Shaping a minibinder for a glycerol acyltransferase

The target, a glycerol acyltransferase sequence from the Telluria group, offers a mostly helical site where aliphatic and aromatic side chains lie among arginines and a few other polar groups. The chemical problem is to cover the greasy surface with side chains of suitable shape while leaving polar and charged groups with partners or access to water. The binder has 73 residues, arranged as two helices joined by a loop.

Target sequence: MDDYLQRPEALPTLRQRAALRVLQLFGWKVYFKPLPGPHGIAVIYPHTSNWDFPIGMVAKWALDTPFRWLAKDTLFRGAMGRLMRYWGGIAVDRRAPMGATRQLAQQILKEDWCWVGITPEGTRGYRPHWKSGFYHLAQTANVPMLLVSFDYRKKELRLTETLQPSGDIERDMDTIRAVYRDVTALYPENAAPIVLASKDDKDAERKRA

Starting binder: DEEDEEELERRLRKLFIKLMELMHEIWKRAADSDGDGGLNPKEAERQAKRYEKQVDRVMKLLEKIEREEAERQ

The predicted pose of the binder on its target:
Amino acid sequence: MDDYLQRPEALPTLRQRAALRVLQLFGWKVYFKPLPGPHGIAVIYPHTSNWDFPIGMVAKWALDTPFRWLAKDTLFRGAMGRLMRYWGGIAVDRRAPMGATRQLAQQILKEDWCWVGITPEGTRGYRPHWKSGFYHLAQTANVPMLLVSFDYRKKELRLTETLQPSGDIERDMDTIRAVYRDVTALYPENAAPIVLASKDDKDAERKRA
Amino acid sequence: DEEDEEELERRLRKLFIKLMELMHEIWKRAADSDGDGGLNPKEAERQAKRYEKQVDRVMKLLEKIEREEAERQ
């Protein structure tokens, strides 16, 4: 049964009620189930629009669920950095070696509650594949993944489906593809196909870097 | 009393919508800075201050509404 937040008056705080009413004015529905634990990775897909951010922020206020999110470290400089951190951002150096994944996993588990949003596409423009870092982080931290979807055709933000990494990444990717099968991005031509980079793709990217 | 409560809620909604629009504009310019242009340091400071001021307005109105509800009890 897919229930969504429909009645703002049923929410316990004025802030939550106001946030939900605002989403409803923009036509958005929010589907949410209790999270399976205090730590996890929120996989966010498709990510083709800058509207994903304000919609997601207001949704987390309506849910009273303080999701964090990862972004490149260049966004965290000066006054913009103060604002990004206030919004829940965590700076990452995308050049960092595998030790950065372990450090981030330790940071997630150190906090009493931490769910971190990651966009596996890495950009709002077209990519022919997903990056695999989200999976390796979830596996390293031994936490579930929440499969978050922004459907702009239906105007549905769905935070209901979870997946514990099984160790068989291709089987887990099959499950992920099934969850996102009918989800429509704002700019569908820019949504990455739900496939991981091959070794040949990674080698080509390293030569260009 | 009902009109006052409706007025406060309407004001709160309006402030939230403005906050979302500001958030979208700041995020769009910041996220698009990688190779496409972006906010210089002075503009980034100005936009961060605009956002912080708008958040303060929302929080103050929320506090007022919550205080008035508590006094009715």

All structures and binding effects here are computed estimates, and only experiments could confirm them. Each trial makes one or more changes to the incumbent, the best design so far, and is compared with it. Changes always refer to binder residues.

1. K28Y/L39I/E45M alters both helices and the loop. K28 rests against target N50, L39 grazes target M80, and E45 touches target A79 while forming a salt bridge with R82. The variant comes out far behind the starting design in the prediction. It has no reliably modelled pose, so its contacts cannot be read. Methionine cannot make the salt bridge, but this trial cannot assign blame among the three changes.

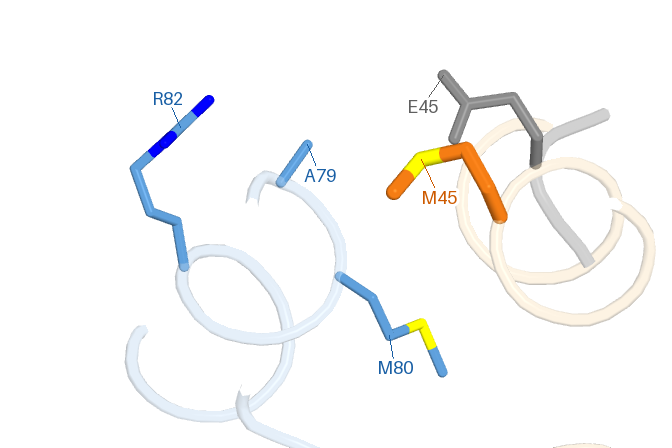
E45M beside target A79, M80 and R82, with the old side chain in gray, the new one in orange and target residues in blue. Here and below, any dashes link polar atoms that lie close in one sampled model; some don't hold up in repeat predictions, and the text doesn't count them.

2. K28L changes only the first-helix lysine that lies against target N50. The prediction puts it far behind, again without a trustworthy pose. Losing this lysine is therefore enough to do the damage, and K28Y may have acted similarly. A flexible, charged side chain may suit this polar spot better than a hydrophobic one, though the contact with N50 hardly explains so large an effect.

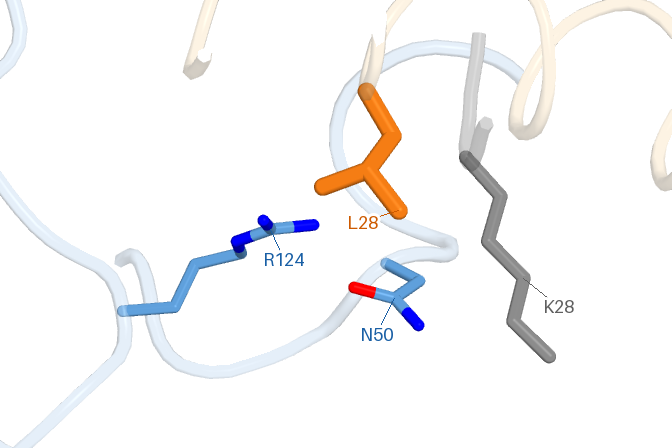
K28L with target N50 and R124.

3. M20E puts an acid in the first helix, where methionine nestles against target P54, I55 and V58. It comes out behind in the prediction. The glutamate reaches only P54. The likely cost is lost hydrophobic contact, along with the penalty of drawing a charge out of water into nonpolar surroundings.

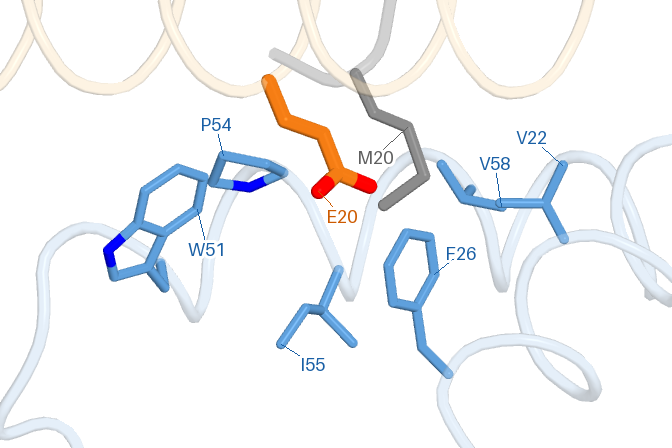
M20E among target V22, F26, W51, P54, I55 and V58.

4. A31Y/D34E acts where the first helix meets the loop. A31 only brushes target N50 and R124, and D34 forms a salt bridge with target K72. The pair comes out ahead in the prediction and becomes the incumbent. Y31 now lies against R124 and E34 keeps the salt bridge, although binder W27 loses touch with target M84. An aromatic ring is a good partner for arginine and plausibly supplies the gain, but neither change is tested alone.

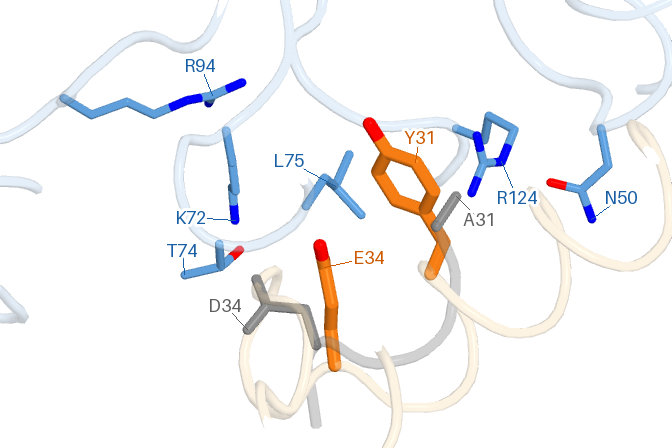
A31Y/D34E with target N50, K72, L75 and R124.

5. L12Y enlarges a first-helix residue that contacts target L14 and A18. In the prediction it comes out ahead, and Y12 is carried forward. The binder shifts, placing the tyrosine against target R21, V22 and L25. Binder F16 gains target L25, and binder L19 and M20 gain V22, while binder E9 and R13 give up contacts around target A18 and R21. The benefit probably comes from both the larger ring and the reseating of the helix.

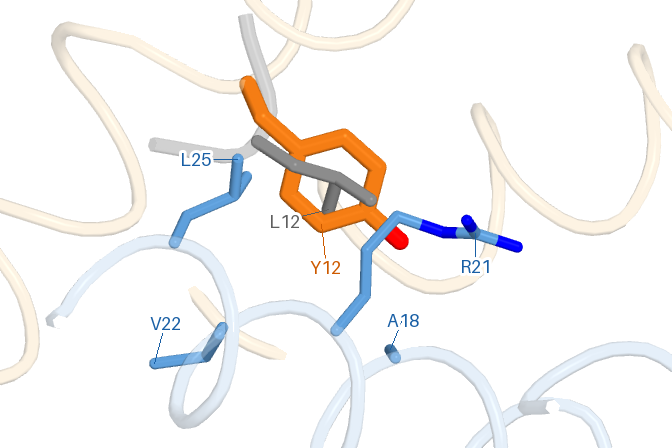
L12Y with target A18, R21, V22 and L25, the old binder laid onto the new pose.

6. F16A/I26L/E63S changes three contact residues. In the first helix, F16 covers target V22, L25 and F26, and I26 meets target W87. In the second, E63 touches target L14 and forms a salt bridge with R15. The result falls behind the incumbent in the prediction. The binder takes a different pose, with A16 against target W61, L26 against M80, and S63 without a lasting partner. Lost hydrophobic bulk and the lost salt bridge are both plausible causes.

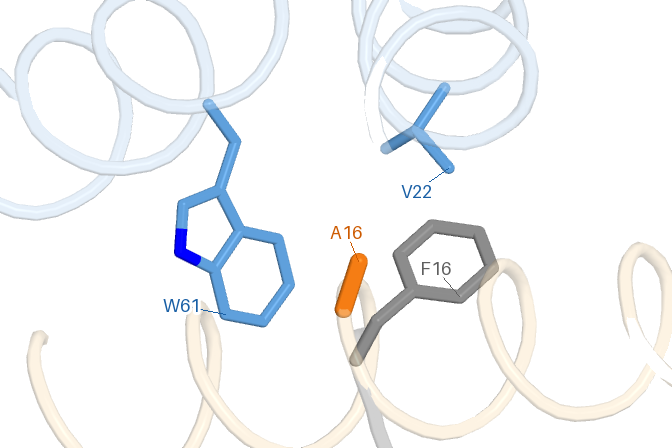
F16A with target V22 and W61, the old binder laid onto the new pose.

7. E9M/W27M/E66V removes two acids and a large ring. E9 touches target L25, and W27 lies against target N50, F53, W69 and L75, with a hydrogen bond to N50. E66, in the second helix, contacts target R17 and A18 and pairs with R21. This combination comes out behind in the prediction. The pose moves: M9 meets target L14, R17 and A18, M27 reaches F53 and M84, and V66 only skims R15. Binder Y12 also leaves target R21 and L25 for L14 and R15. Removing acids near the arginines may matter, but the causes cannot be separated.

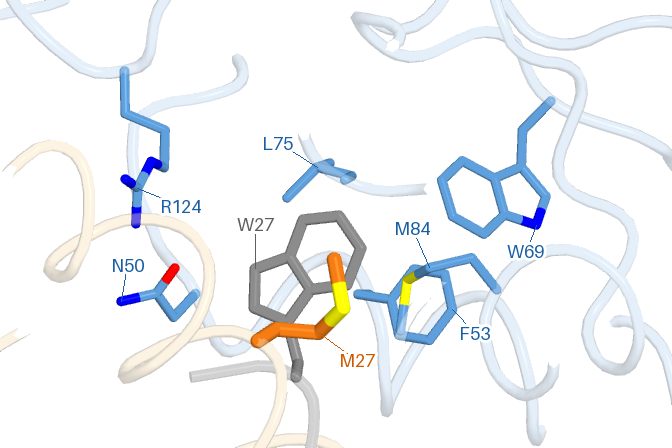
W27M with target N50, F53, W69, L75 and M84.

8. G35D adds a side chain to a loop glycine that has only glancing contact with target R77 and M80. The prediction is about level, so the incumbent stays. D35 finds no consistent partner, which suggests that a nearby arginine is not enough to make an added acid useful.

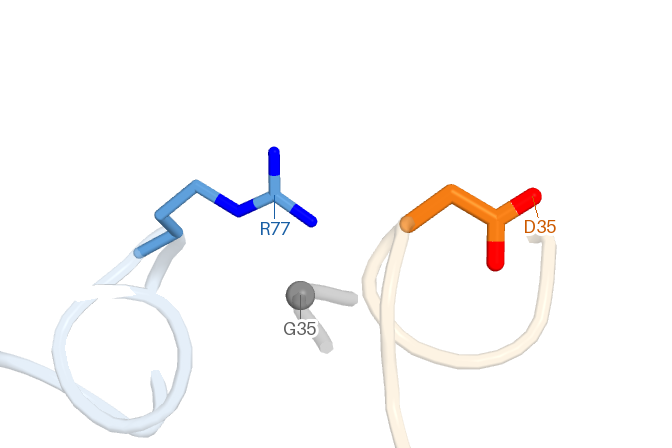
G35D near target R77.

9. E9P replaces the first-helix glutamate that touches target L25. It ends up far behind in the prediction. P9 meets target L14, while binder Y12 loses target R21 and L25, and binder L19 loses V22. Proline lacks the backbone NH needed for helical hydrogen bonding, so it may distort this stretch and unseat its neighbours.

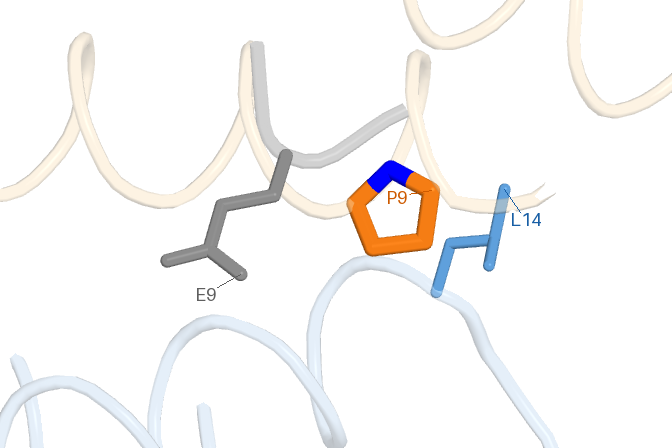
E9P with target L14, the old binder laid onto the new pose.

10. R13V/F16L/M20F reworks successive turns of the first helix. R13 has no persistent contact, F16 covers target V22, L25 and F26, and M20 touches target V22, F26, P54 and I55. The variant comes out ahead in the prediction and takes over as incumbent. In a shifted pose, V13 meets target A18 and R21, L16 fits against A18, A19, V22 and W61, and F20 spans F26, W51, P54, I55 and V58. Binder Y12 trades target R21 and L25 for L14 and a hydrogen bond to R15. A better distribution of hydrophobic bulk, with less positive charge near the target's arginines, probably helps, though the credit belongs to the set.

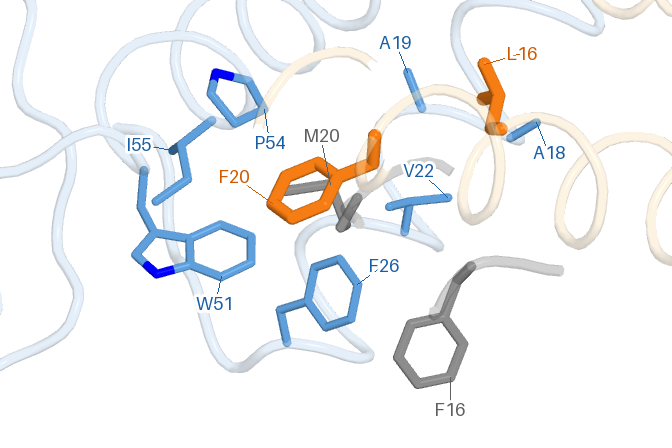
F16L and M20F with target A18, A19, V22, F26, W51, P54 and I55.

11. I17L/E52D/M59D involves both helices. I17 touches target V22, E52 pairs with target R82 and contacts L83, and M59 rests on target Y86. The prediction leaves this variant far behind. L17 adds target F26, but the shorter D52 meets A79 without the salt bridge, and D59 scarcely reaches L83. The second helix makes some new contacts, yet binder Y12 loses its hydrogen bond, V55 leaves target W87, and E69 loses its salt bridge with target R17. Short acids are probably a poor match for this largely hydrophobic face.

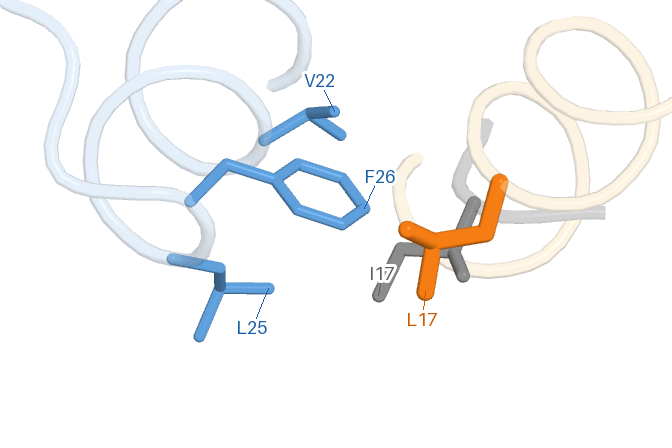
I17L with target V22, L25 and F26.

12. E25M/E52V/Q54K changes two residues with no regular target contact, plus E52, the partner of target R82 and L83. It comes out roughly even in the prediction and is not kept. M25 and K54 stay off the interface, V52 lies against target A79, M80 and L83, and binder I26 loses target W87. The salt bridge at position 52 thus seems dispensable, at least when hydrophobic contact replaces it.

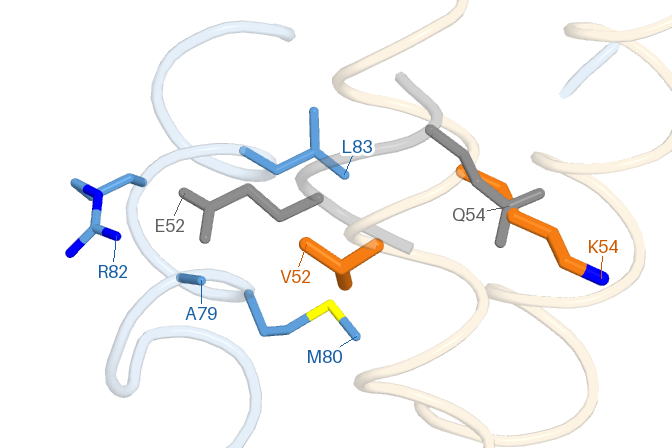
E52V and Q54K with target A79, M80, R82 and L83.

13. W27S/N40E shrinks the tryptophan that now contacts target N50, F53, W69 and M84, and alters a loop residue with no stable partner. The prediction barely moves, and the incumbent remains. S27 keeps target F53 and forms a hydrogen bond to R124, while E40 stays unengaged. The new bond may offset the lost surface. The tryptophan appears less essential than its contacts suggest, a warning against blaming W27M alone for trial 7.

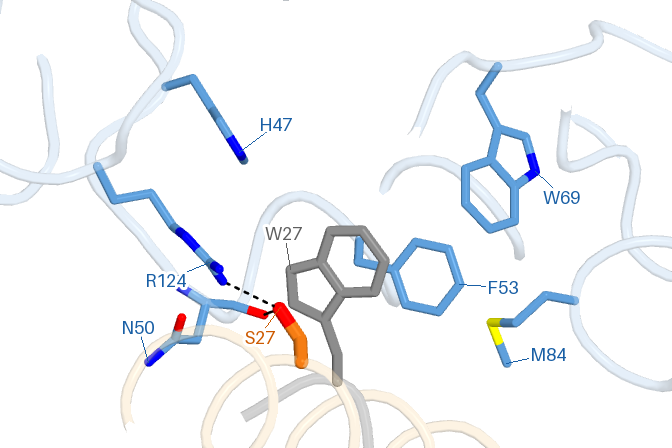
W27S with target N50, F53, W69, M84 and R124.

14. L19T/F20W/K49L changes L19, which lies against target W61, and F20, which sits among target F26, W51, P54, I55 and V58. K49, in the second helix, just brushes target A79. The trio comes out far behind in the prediction. W20 keeps the phenylalanine's partners and adds target V22, but T19 hardly reaches W61 and L49 has no dependable contact. Binder Y12 loses its hydrogen bond, and binder I26 and V55 both leave target W87. The larger ring may crowd the interface, or the loss of leucine 19 may loosen it.

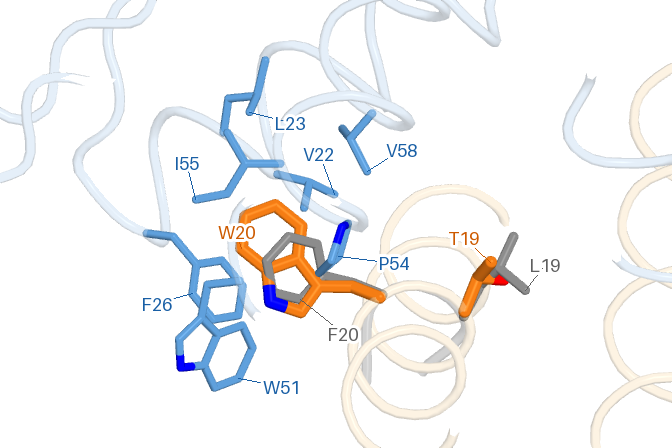
F20W and L19T with target V22, F26, W51, P54, I55 and V58.

15. F20N/D32E/Y51N replaces that same phenylalanine in its hydrophobic pocket, along with D32, an unengaged loop residue, and Y51, which lightly touches target L83. The variant trails the incumbent in the prediction. N20 retains target F26 and P54 and forms a hydrogen bond to the P54 backbone, but loses W51, I55 and V58. Neither E32 nor N51 holds a target contact. Together with M20E, this suggests that a polar group cannot make up for hydrophobic coverage here.

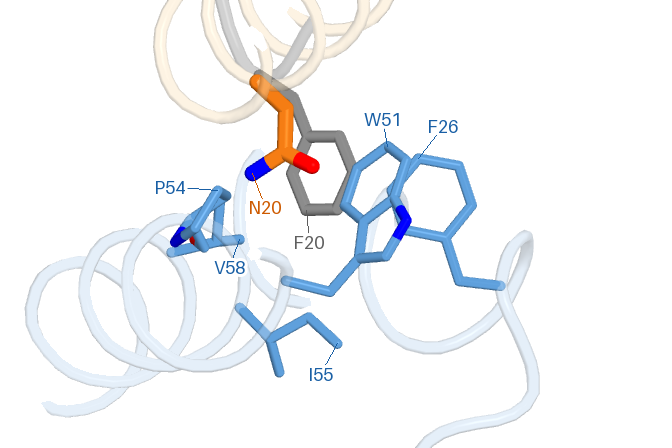
F20N with target F26, W51, P54, I55 and V58.

The best design overall is the one from trial 10, carrying L12Y/R13V/F16L/M20F/A31Y/D34E. It comes out far ahead of the start in the prediction, with a confidently modelled interface.

Final binder: DEEDEEELERRYVKLLIKLFELMHEIWKRAYDSEGDGGLNPKEAERQAKRYEKQVDRVMKLLEKIEREEAERQ

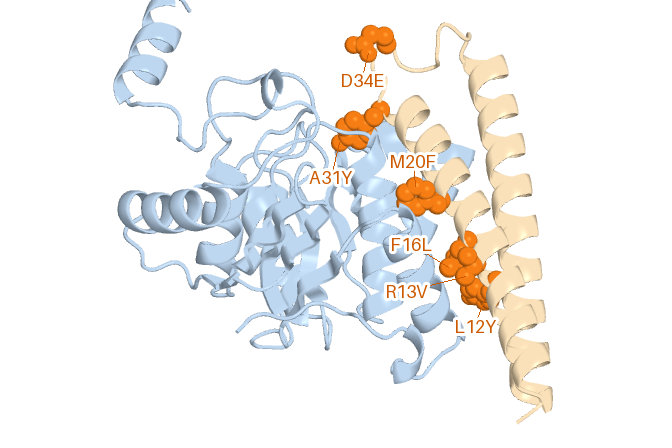
The final complex, with the target in pale blue, the binder in pale orange and side chains that differ from the start as orange spheres.

For this target, the predictions favor a continuous hydrophobic face on the binder's first helix. Phenylalanine at 20 fills the pocket around target F26, W51 and P54. Aliphatic residues at 13, 16, 17 and 19 cover the surface from target A18 to V22 and W61, while binder M23 and I26, never changed alone, reach target W87. Tyrosines at 12 and 31 flank this face, meeting target R15 and R124, and lysine at 28 is worth keeping beside target N50. The second helix adds nonpolar contact through V55 and M59, and binder E9, E66 and E69 pair with the target's rim of R15, R17 and R21. Positions 27, 35 and 52 seem to allow some variation.

The predictions argue against a charged or polar residue at 20, a hydrophobic replacement for K28, and proline at 9. With less certainty, because the changes came in groups, they also disfavor alanine at 16, threonine at 19, tryptophan at 20, and aspartates at 52 and 59.